Engineer: The target is a bacterial nucleotidyltransferase family protein: MVENLNKKGLQNTLKYRIITNMNIQTITALEKALKDENILKKYNLEKIGIFGSFARGEKANDIDFYIDLENYNINNLINLKKDLEKITEKEVDIMIKKYANPIVLYRAQKDMKYVTQ

The starting binder is a nanobody: QVQLQESGGGLVQAGGSLRLSCAASGRIDGDYYIGWFRQAPGKEREFVATILWGDGSTYYTDSVKGRFTISRDNAKNTVYLQMNSLKPDDTAVYYCAARNMFQGRMRRAEYYQYWGQGTQVTVSS

A model of the two together, with the target as the first chain:
């Protein structure tokens, strides 16, 4: 009995890990992960933009995020970057409108996909 | 205004070590990346490593992971690149560079505003 319960618990844990620890390769998977971790609420964001090759559905080793904030706490945004890297297991770059190269922003807006609360 | 000055380059045998230094003049804000690019003859500048000044987070290109270590000294306003297990393929001019982290595209040289003059690293077989 005890061994069978341990084996069932382990198998369910591995199945759960496989389901919840899928490599994030799509906007849909990213949106689910962000909602599961309450990232937008944690950082008081109405939305977060995703652009670049990841947003176009291409194979990507990094993810580009965009935030349109006029006022921000630097430490909060550094922590957001860390949280996003942990969740996605990919390198994360955050572009903020105030600092954005206008040409980069113009191109990003063509591909931009938003995740909202 | 940030001015960057590299030092520590030189000639070393394969398998050897060098430590590069990048001294910054002026204030470095916590939302700046300071790091290293390199350029071999006939090639474009490529990202090597960077450190986020505010929290010390580090990022490396794959070919140097486990061999190179980037670090900072806040008191000296200096970034270091400890290069171990050097290979002939590491031969290049190494440039210190700095930029604000929120411009995106951390690994893209064209987004860095401040550059040093470069220091030559040559790794002989």
């Amino acid at each position: 009995m005890v061994e069978n319960l341990n084996k069932k618990g382990l198998q369910n844990t591995l199945k759960y890990r496989i389901i919840t620890n899928m490599n994030i390769q799509t906007i849909t998977a990213l949106e689910k992960a962000l909602k599961d971790e309450n990232i937008l609420k944690k950082y008081n964001l109405e939305k977060i933009g995703i652009f670049g090759s990841f947003a176009r559905g291409e194979k990507a080793n990094d993810i580009d995020f965009y935030i349109d904030l006029e006022n921000y706490n630097i430490n909060n945004l550094i922590n957001l970057k860390k949280d996003l890297e942990k969740i996605t297991e990919k390198e994360v770059d955050i572009m903020i409108k105030k600092y954005a190269n206008p040409i980069v922003l113009y191109r990003a807006q063509k591909d931009m996909k938003y995740v909202t609360q | 205004q940030v001015q960057l000055q590299e030092s520590g380059g030189g000639l070393v045998q394969a398998g050897g070590s060098l430590r590069l230094s990048c001294a910054a003049s002026g204030r470095i804000d916590g939302d700046y990346y300071i790091g290293w690019f390199r350029q071999a003859p006939g090639k474009e500048r490529e990202f090597v490593a960077t450190i986020l000044w505010g929290d010390g987070s580090t990022y490396y290109t794959d070919s140097v992971k486990g061999r190179f270590t980037i670090s900072r000294d806040n008191a000296k306003n200096t970034v270091y690149l400890q290069m171990n297990s050097l290979k002939p393929d590491d031969t290049a001019v190494y440039y210190c560079a700095a930029r604000n982290m929120f411009q995106g595209r951390m690994r893209r040289a064209e987004y860095y505003q401040y550059w040093g003059q470069g220091t030559q690293v040559t790794v002989s077989s």

How does it sit?

Analyst: All structures and outcomes here are computed, not measured. Numbering is sequential along each chain, without an antibody scheme. CDR3 makes most of the contacts. Its F102 lies against target Y72, L77, I94, I96 and Y99, while its R105 and R107 form salt bridges with target D64 and E91. CDR1 and CDR2 meet the target helix carrying I74, I78 and K81.

Engineer: What's the verdict on Y to F at position 59?

Analyst: Neutral, with predicted binding about unchanged. Without its hydroxyl, this CDR2 residue loses its hydrogen bond and packing with target K81 and only grazes E91. That bond appears dispensable. The start remains the incumbent.

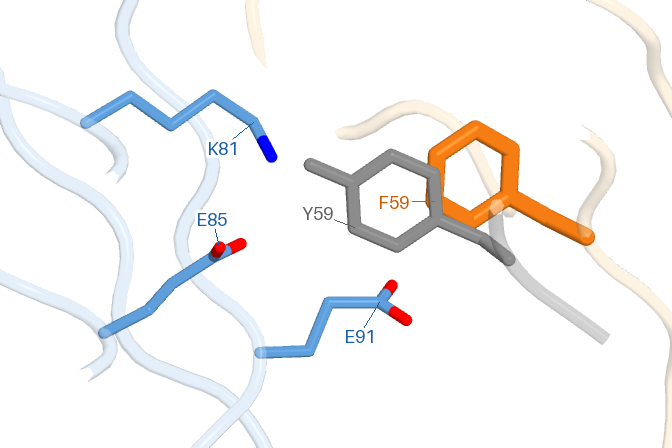
Y to F at position 59 near target K81, E85 and E91, with the old side chain gray, the new one orange and target residues blue. Here and below, any dashes link polar atoms that lie close in one sampled model; the text counts only contacts that most of the models share.

Engineer: After R to N at position 107, does the binder attach better?

Analyst: No, it is predicted to attach far less well. Arginine lies against target E91 and pairs with its charge, which short, neutral asparagine cannot do. The variant has no reliable placement, suggesting that this bridge is an anchor.

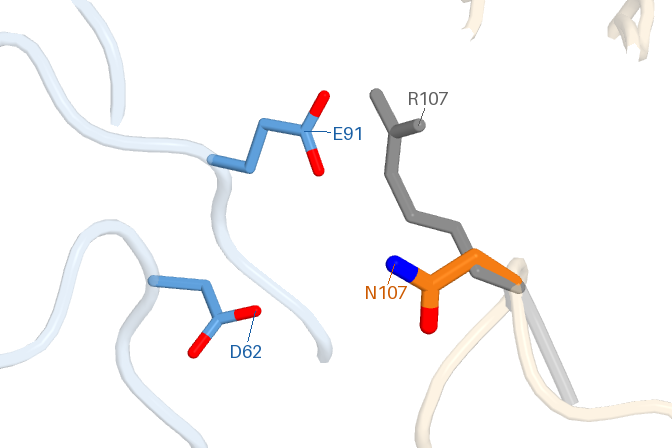
R to N at position 107, with target D62 and E91.

Engineer: What does D to T at position 55 do to affinity?

Analyst: It leaves predicted affinity about the same, so the incumbent stays. In CDR2, aspartate meets target I78 and forms a salt bridge with K82, whereas threonine just brushes I78. This bridge seems to add little.

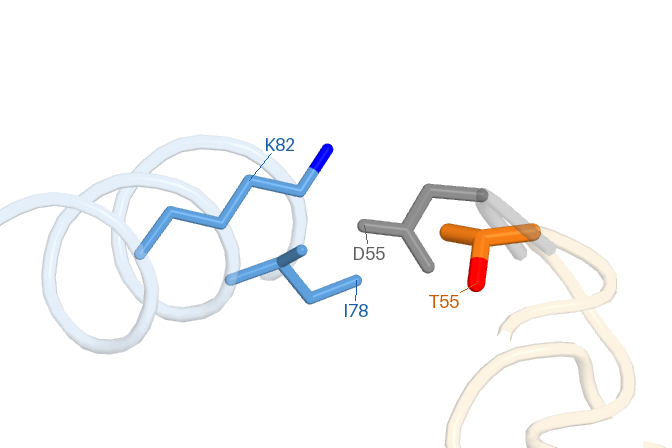
D to T at position 55, with target I78 and K82.

Engineer: Is R to T at position 99 worth synthesizing for tighter binding?

Analyst: Likely so: predicted binding improves, and it becomes the incumbent. Neither side chain at this CDR3 position steadily touches the target. Binder Q103 gains a hydrogen bond to the backbone of target Y99, while binder D55 and M106 lose contacts with target I78 and D93, respectively. The benefit may come indirectly, through loop shape.

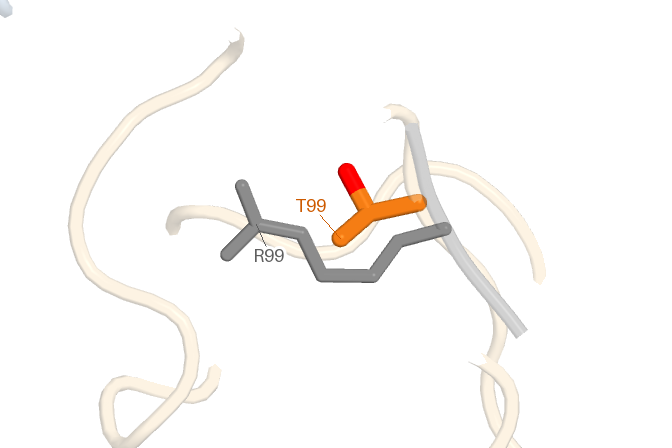
R to T at position 99, with no target residue near enough to draw.

Engineer: Should R to Y at position 105 keep, gain or lose binding?

Analyst: It is expected to lose binding. Tyrosine trades the salt bridge with target D64 for packing against target V104. Binder Y33 and Y59 gain hydrogen bonds, but these apparently cannot replace the charge pair.

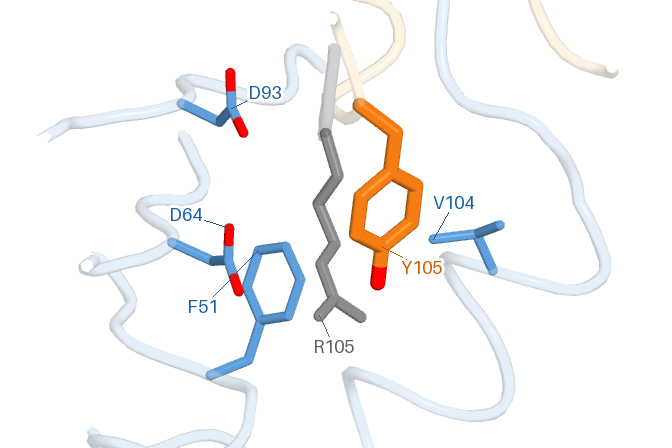
R to Y at position 105, with target F51, D64, D93 and V104.

Engineer: Is M to V at position 101 a gain-of-affinity edit?

Analyst: No, predicted affinity falls sharply. Methionine reaches from CDR3 to target I78 and K81, and with valine no dependable pose emerges. A short, branched side chain may lack the reach or distort the loop.

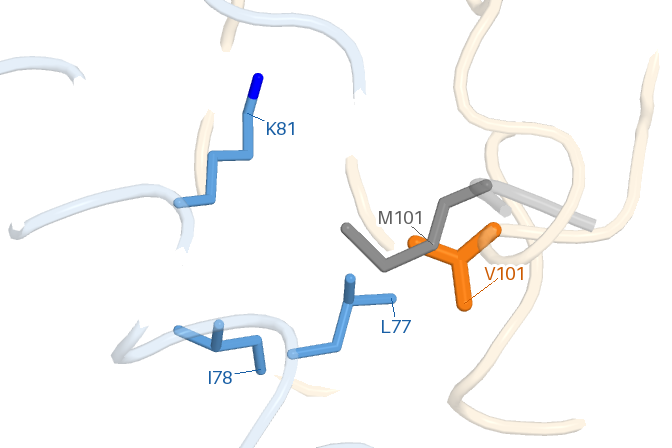
M to V at position 101, with target L77, I78 and K81.

Engineer: What's the verdict on F to I at position 102?

Analyst: Neutral for predicted binding, so phenylalanine stays. Isoleucine keeps target I96 and Y99 and adds Y72, but loses L77, I94 and the backbone hydrogen bond with I96. New helix contacts from binder Y33, D55 and Y59 may compensate.

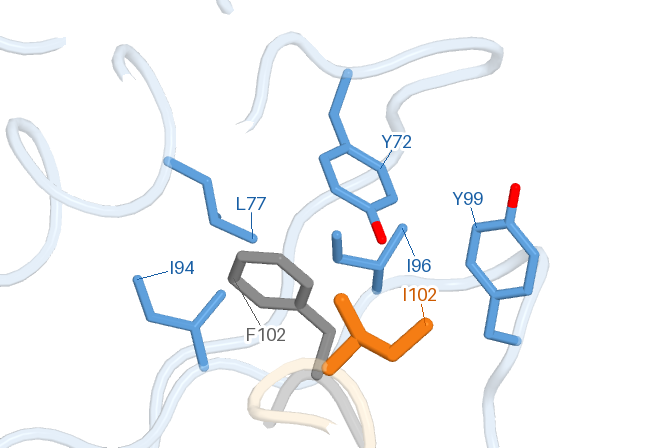
F to I at position 102, with target Y72, L77, I94, I96 and Y99.

Engineer: Does Y to L at position 33 make the binder attach better?

Analyst: No, modelled attachment is weaker. This CDR1 tyrosine only skims target K81 and D93, and leucine makes no lasting contact. Binder F102, Q103 and M106 also lose contacts, so the ring may help position CDR3.

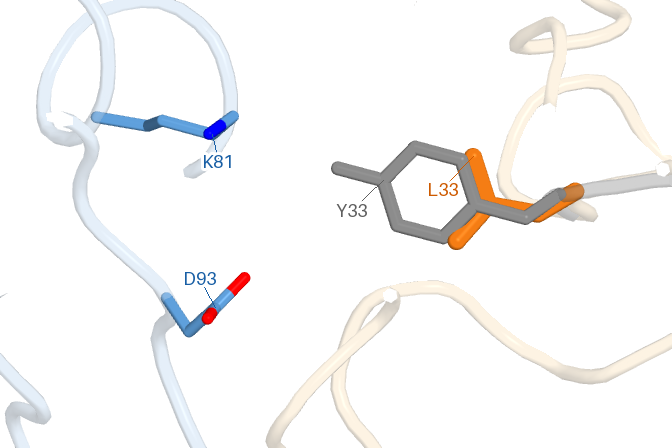
Y to L at position 33, with target K81 and D93.

Engineer: How does Y to R at position 111 affect affinity?

Analyst: It reduces computed affinity. Both side chains rest on target V104, and contacts are gained elsewhere, so the contacts don't explain the loss. An aromatic ring may suit that nonpolar spot better than a charge.

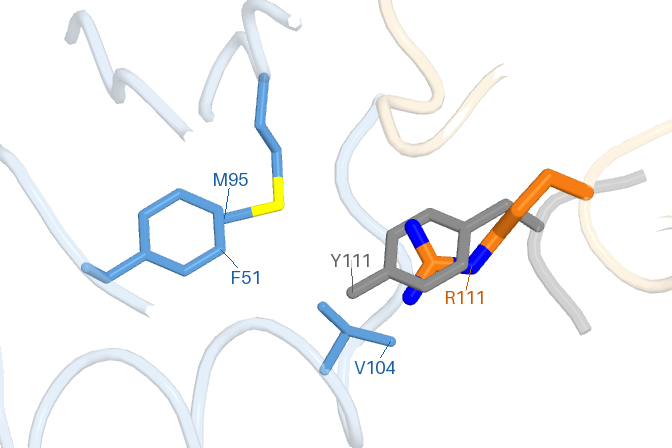
Y to R at position 111, with target F51, M95 and V104.

Engineer: Is D to L at position 55 worth making?

Analyst: Yes, it is predicted to bind more tightly, and it joins T99 in the incumbent. Leucine gives up the salt bridge with target K82 and settles against I78. Since threonine is neutral here, the gain probably comes from a larger hydrophobic surface rather than charge removal alone.

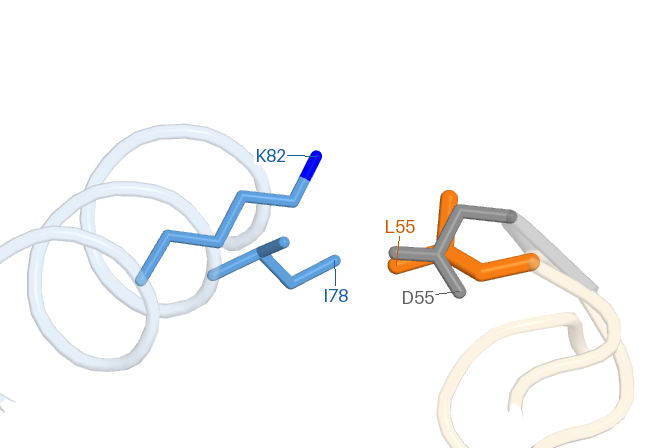
D to L at position 55, with target I78 and K82.

Engineer: Does Y to W at position 59 keep, gain or lose binding?

Analyst: A large loss is expected. Tyrosine lightly touches target K81 and E91, and tryptophan only K81. Binder M101 leaves target K81, while binder R105 picks up target D62 and D93. The bulkier ring may shift the binder's seating.

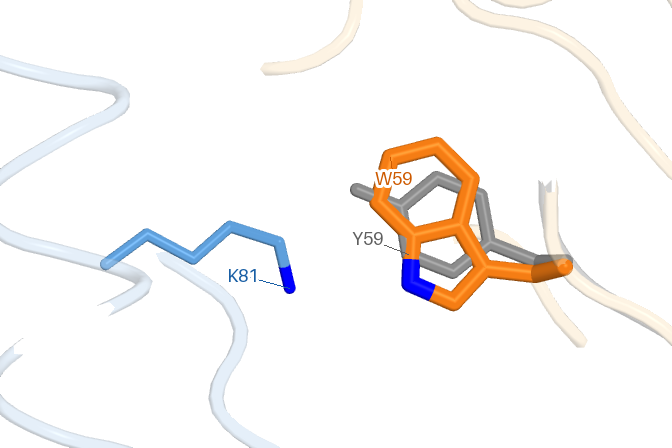
Y to W at position 59, with target K81 and the old binder laid onto the new pose.

Engineer: Does F to L at position 102 gain affinity?

Analyst: No, predicted affinity drops. Leucine keeps target I96 and Y99 and adds Y72, but loses I74, L77 and the backbone bond with I96. Isoleucine makes similar contacts without penalty in an earlier incumbent, so side-chain shape or the surrounding design may matter.

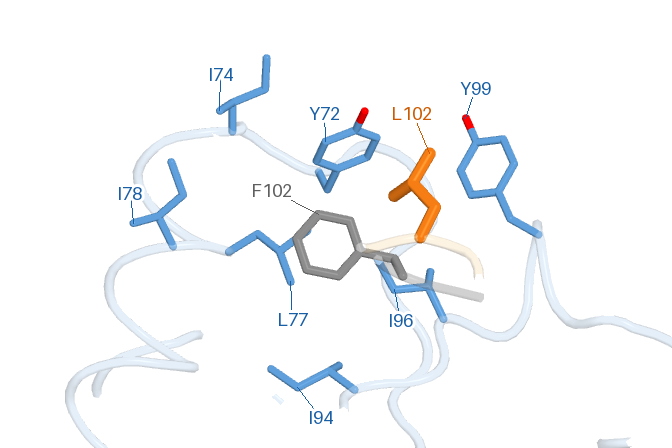
F to L at position 102, with target residues including Y72, I74, L77, I96 and Y99.

Engineer: What's the verdict on G to L at position 104?

Analyst: Unfavourable, with far weaker predicted binding. This CDR3 glycine sits lightly against target strand residues D93, I94 and M95, and the leucine variant cannot be placed with confidence. There is probably no room for it, or the loop needs glycine's flexibility.

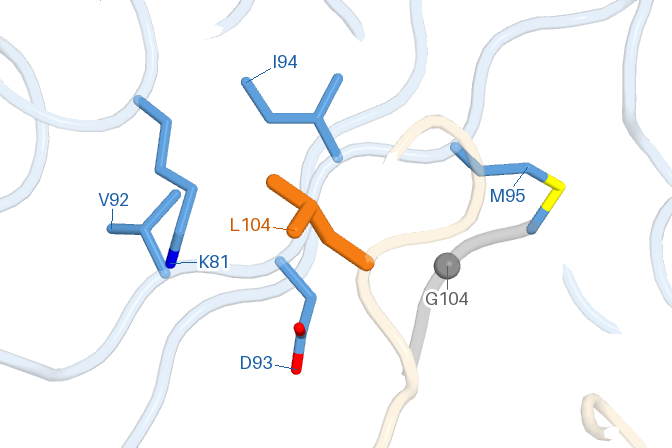
G to L at position 104, laid onto the earlier design's pose, with target K81, V92, D93, I94 and M95.

Engineer: After Q to A at position 103, does the binder attach better?

Analyst: Yes, it is predicted to, and the edit enters the incumbent. Glutamine's hydrogen bond to the backbone of target Y99 disappears, and alanine just grazes target I94, M95 and Y99. Binder E110 gains contact with target V104, though binder M101 and F102 shed some packing. A small side chain may let the loop settle more easily.

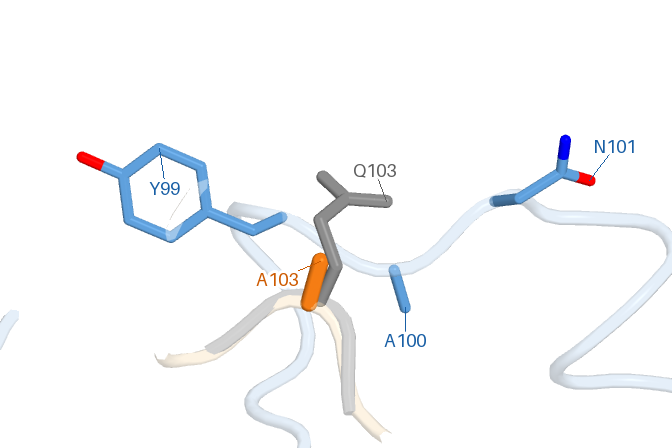
Q to A at position 103, with target Y99, A100 and N101.

Engineer: What does M to L at position 101 do to affinity?

Analyst: It reduces predicted affinity. Both residues lie against target I78, so the contacts offer no explanation. With valine also worse, methionine's unbranched, flexible chain may be what fits.

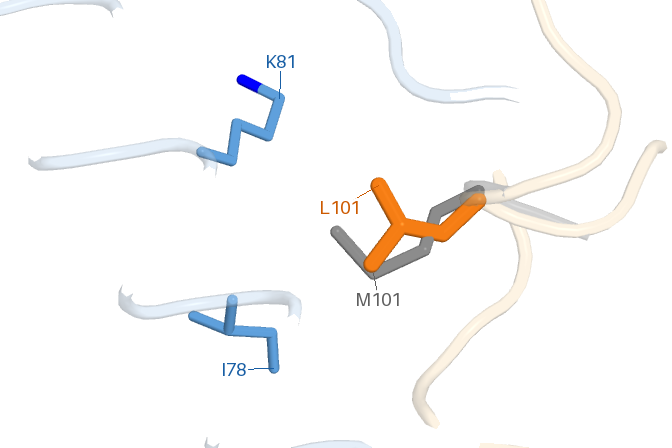
M to L at position 101, with target I78 and K81.

Engineer: Is L to V at position 52 worth synthesizing?

Analyst: Likely yes: computed binding improves, making this the incumbent. Neither residue at this CDR2 position holds a target contact. Binder M106 regains its backbone hydrogen bond to target D93, while binder M101 and E110 lose their packing. The effect is presumably indirect.

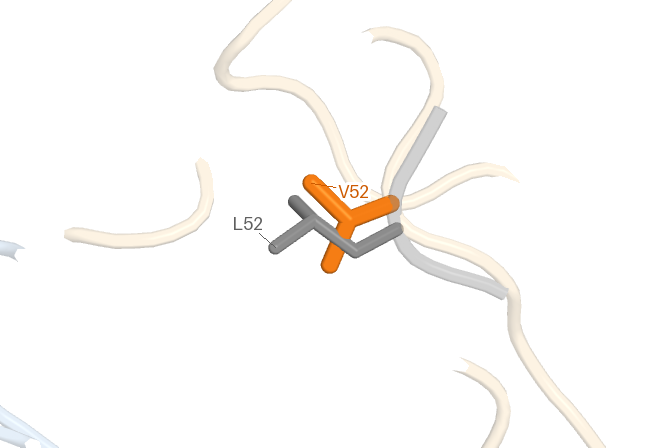
L to V at position 52, with no target residue near enough to draw.

Engineer: Which design is best overall?

Analyst: The one combining V52, L55, T99 and A103, with a confidently modelled interface and far better predicted binding than the start: QVQLQESGGGLVQAGGSLRLSCAASGRIDGDYYIGWFRQAPGKEREFVATIVWGLGSTYYTDSVKGRFTISRDNAKNTVYLQMNSLKPDDTAVYYCAATNMFAGRMRRAEYYQYWGQGTQVTVSS

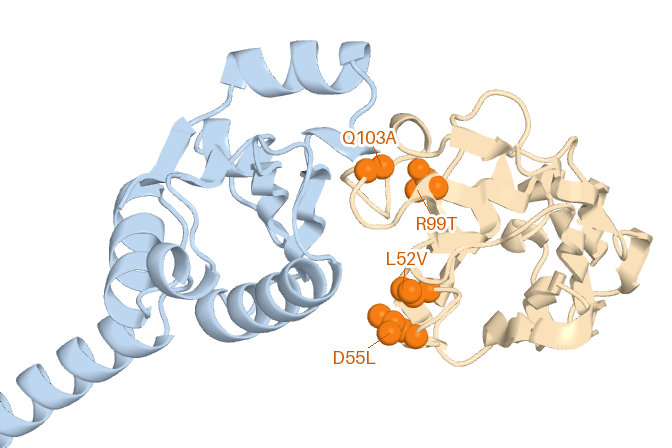
The final complex, with the target pale blue, the binder pale orange and the changed side chains as orange spheres.

Engineer: What does this target want from a binder?

Analyst: The predictions favor a CDR3 that combines hydrophobic packing with positive charge. Binder F102 lies among target I74, L77, I78, I94 and I96, and the backbones of binder F102 and M106 bond to target I96 and D93. Arginines at 105 and 107 pair with target D64 and E91. Around them, binder D31, N100 and Y111 meet target I74, Y99 and V104.

On the binder, they also favor leucine at 55, smaller residues at 52, 99 and 103, and keeping Y33, M101 and G104. They weigh against removing either arginine, branching at 101, adding bulk at 59 or 104, leucine at 102 and arginine at 111.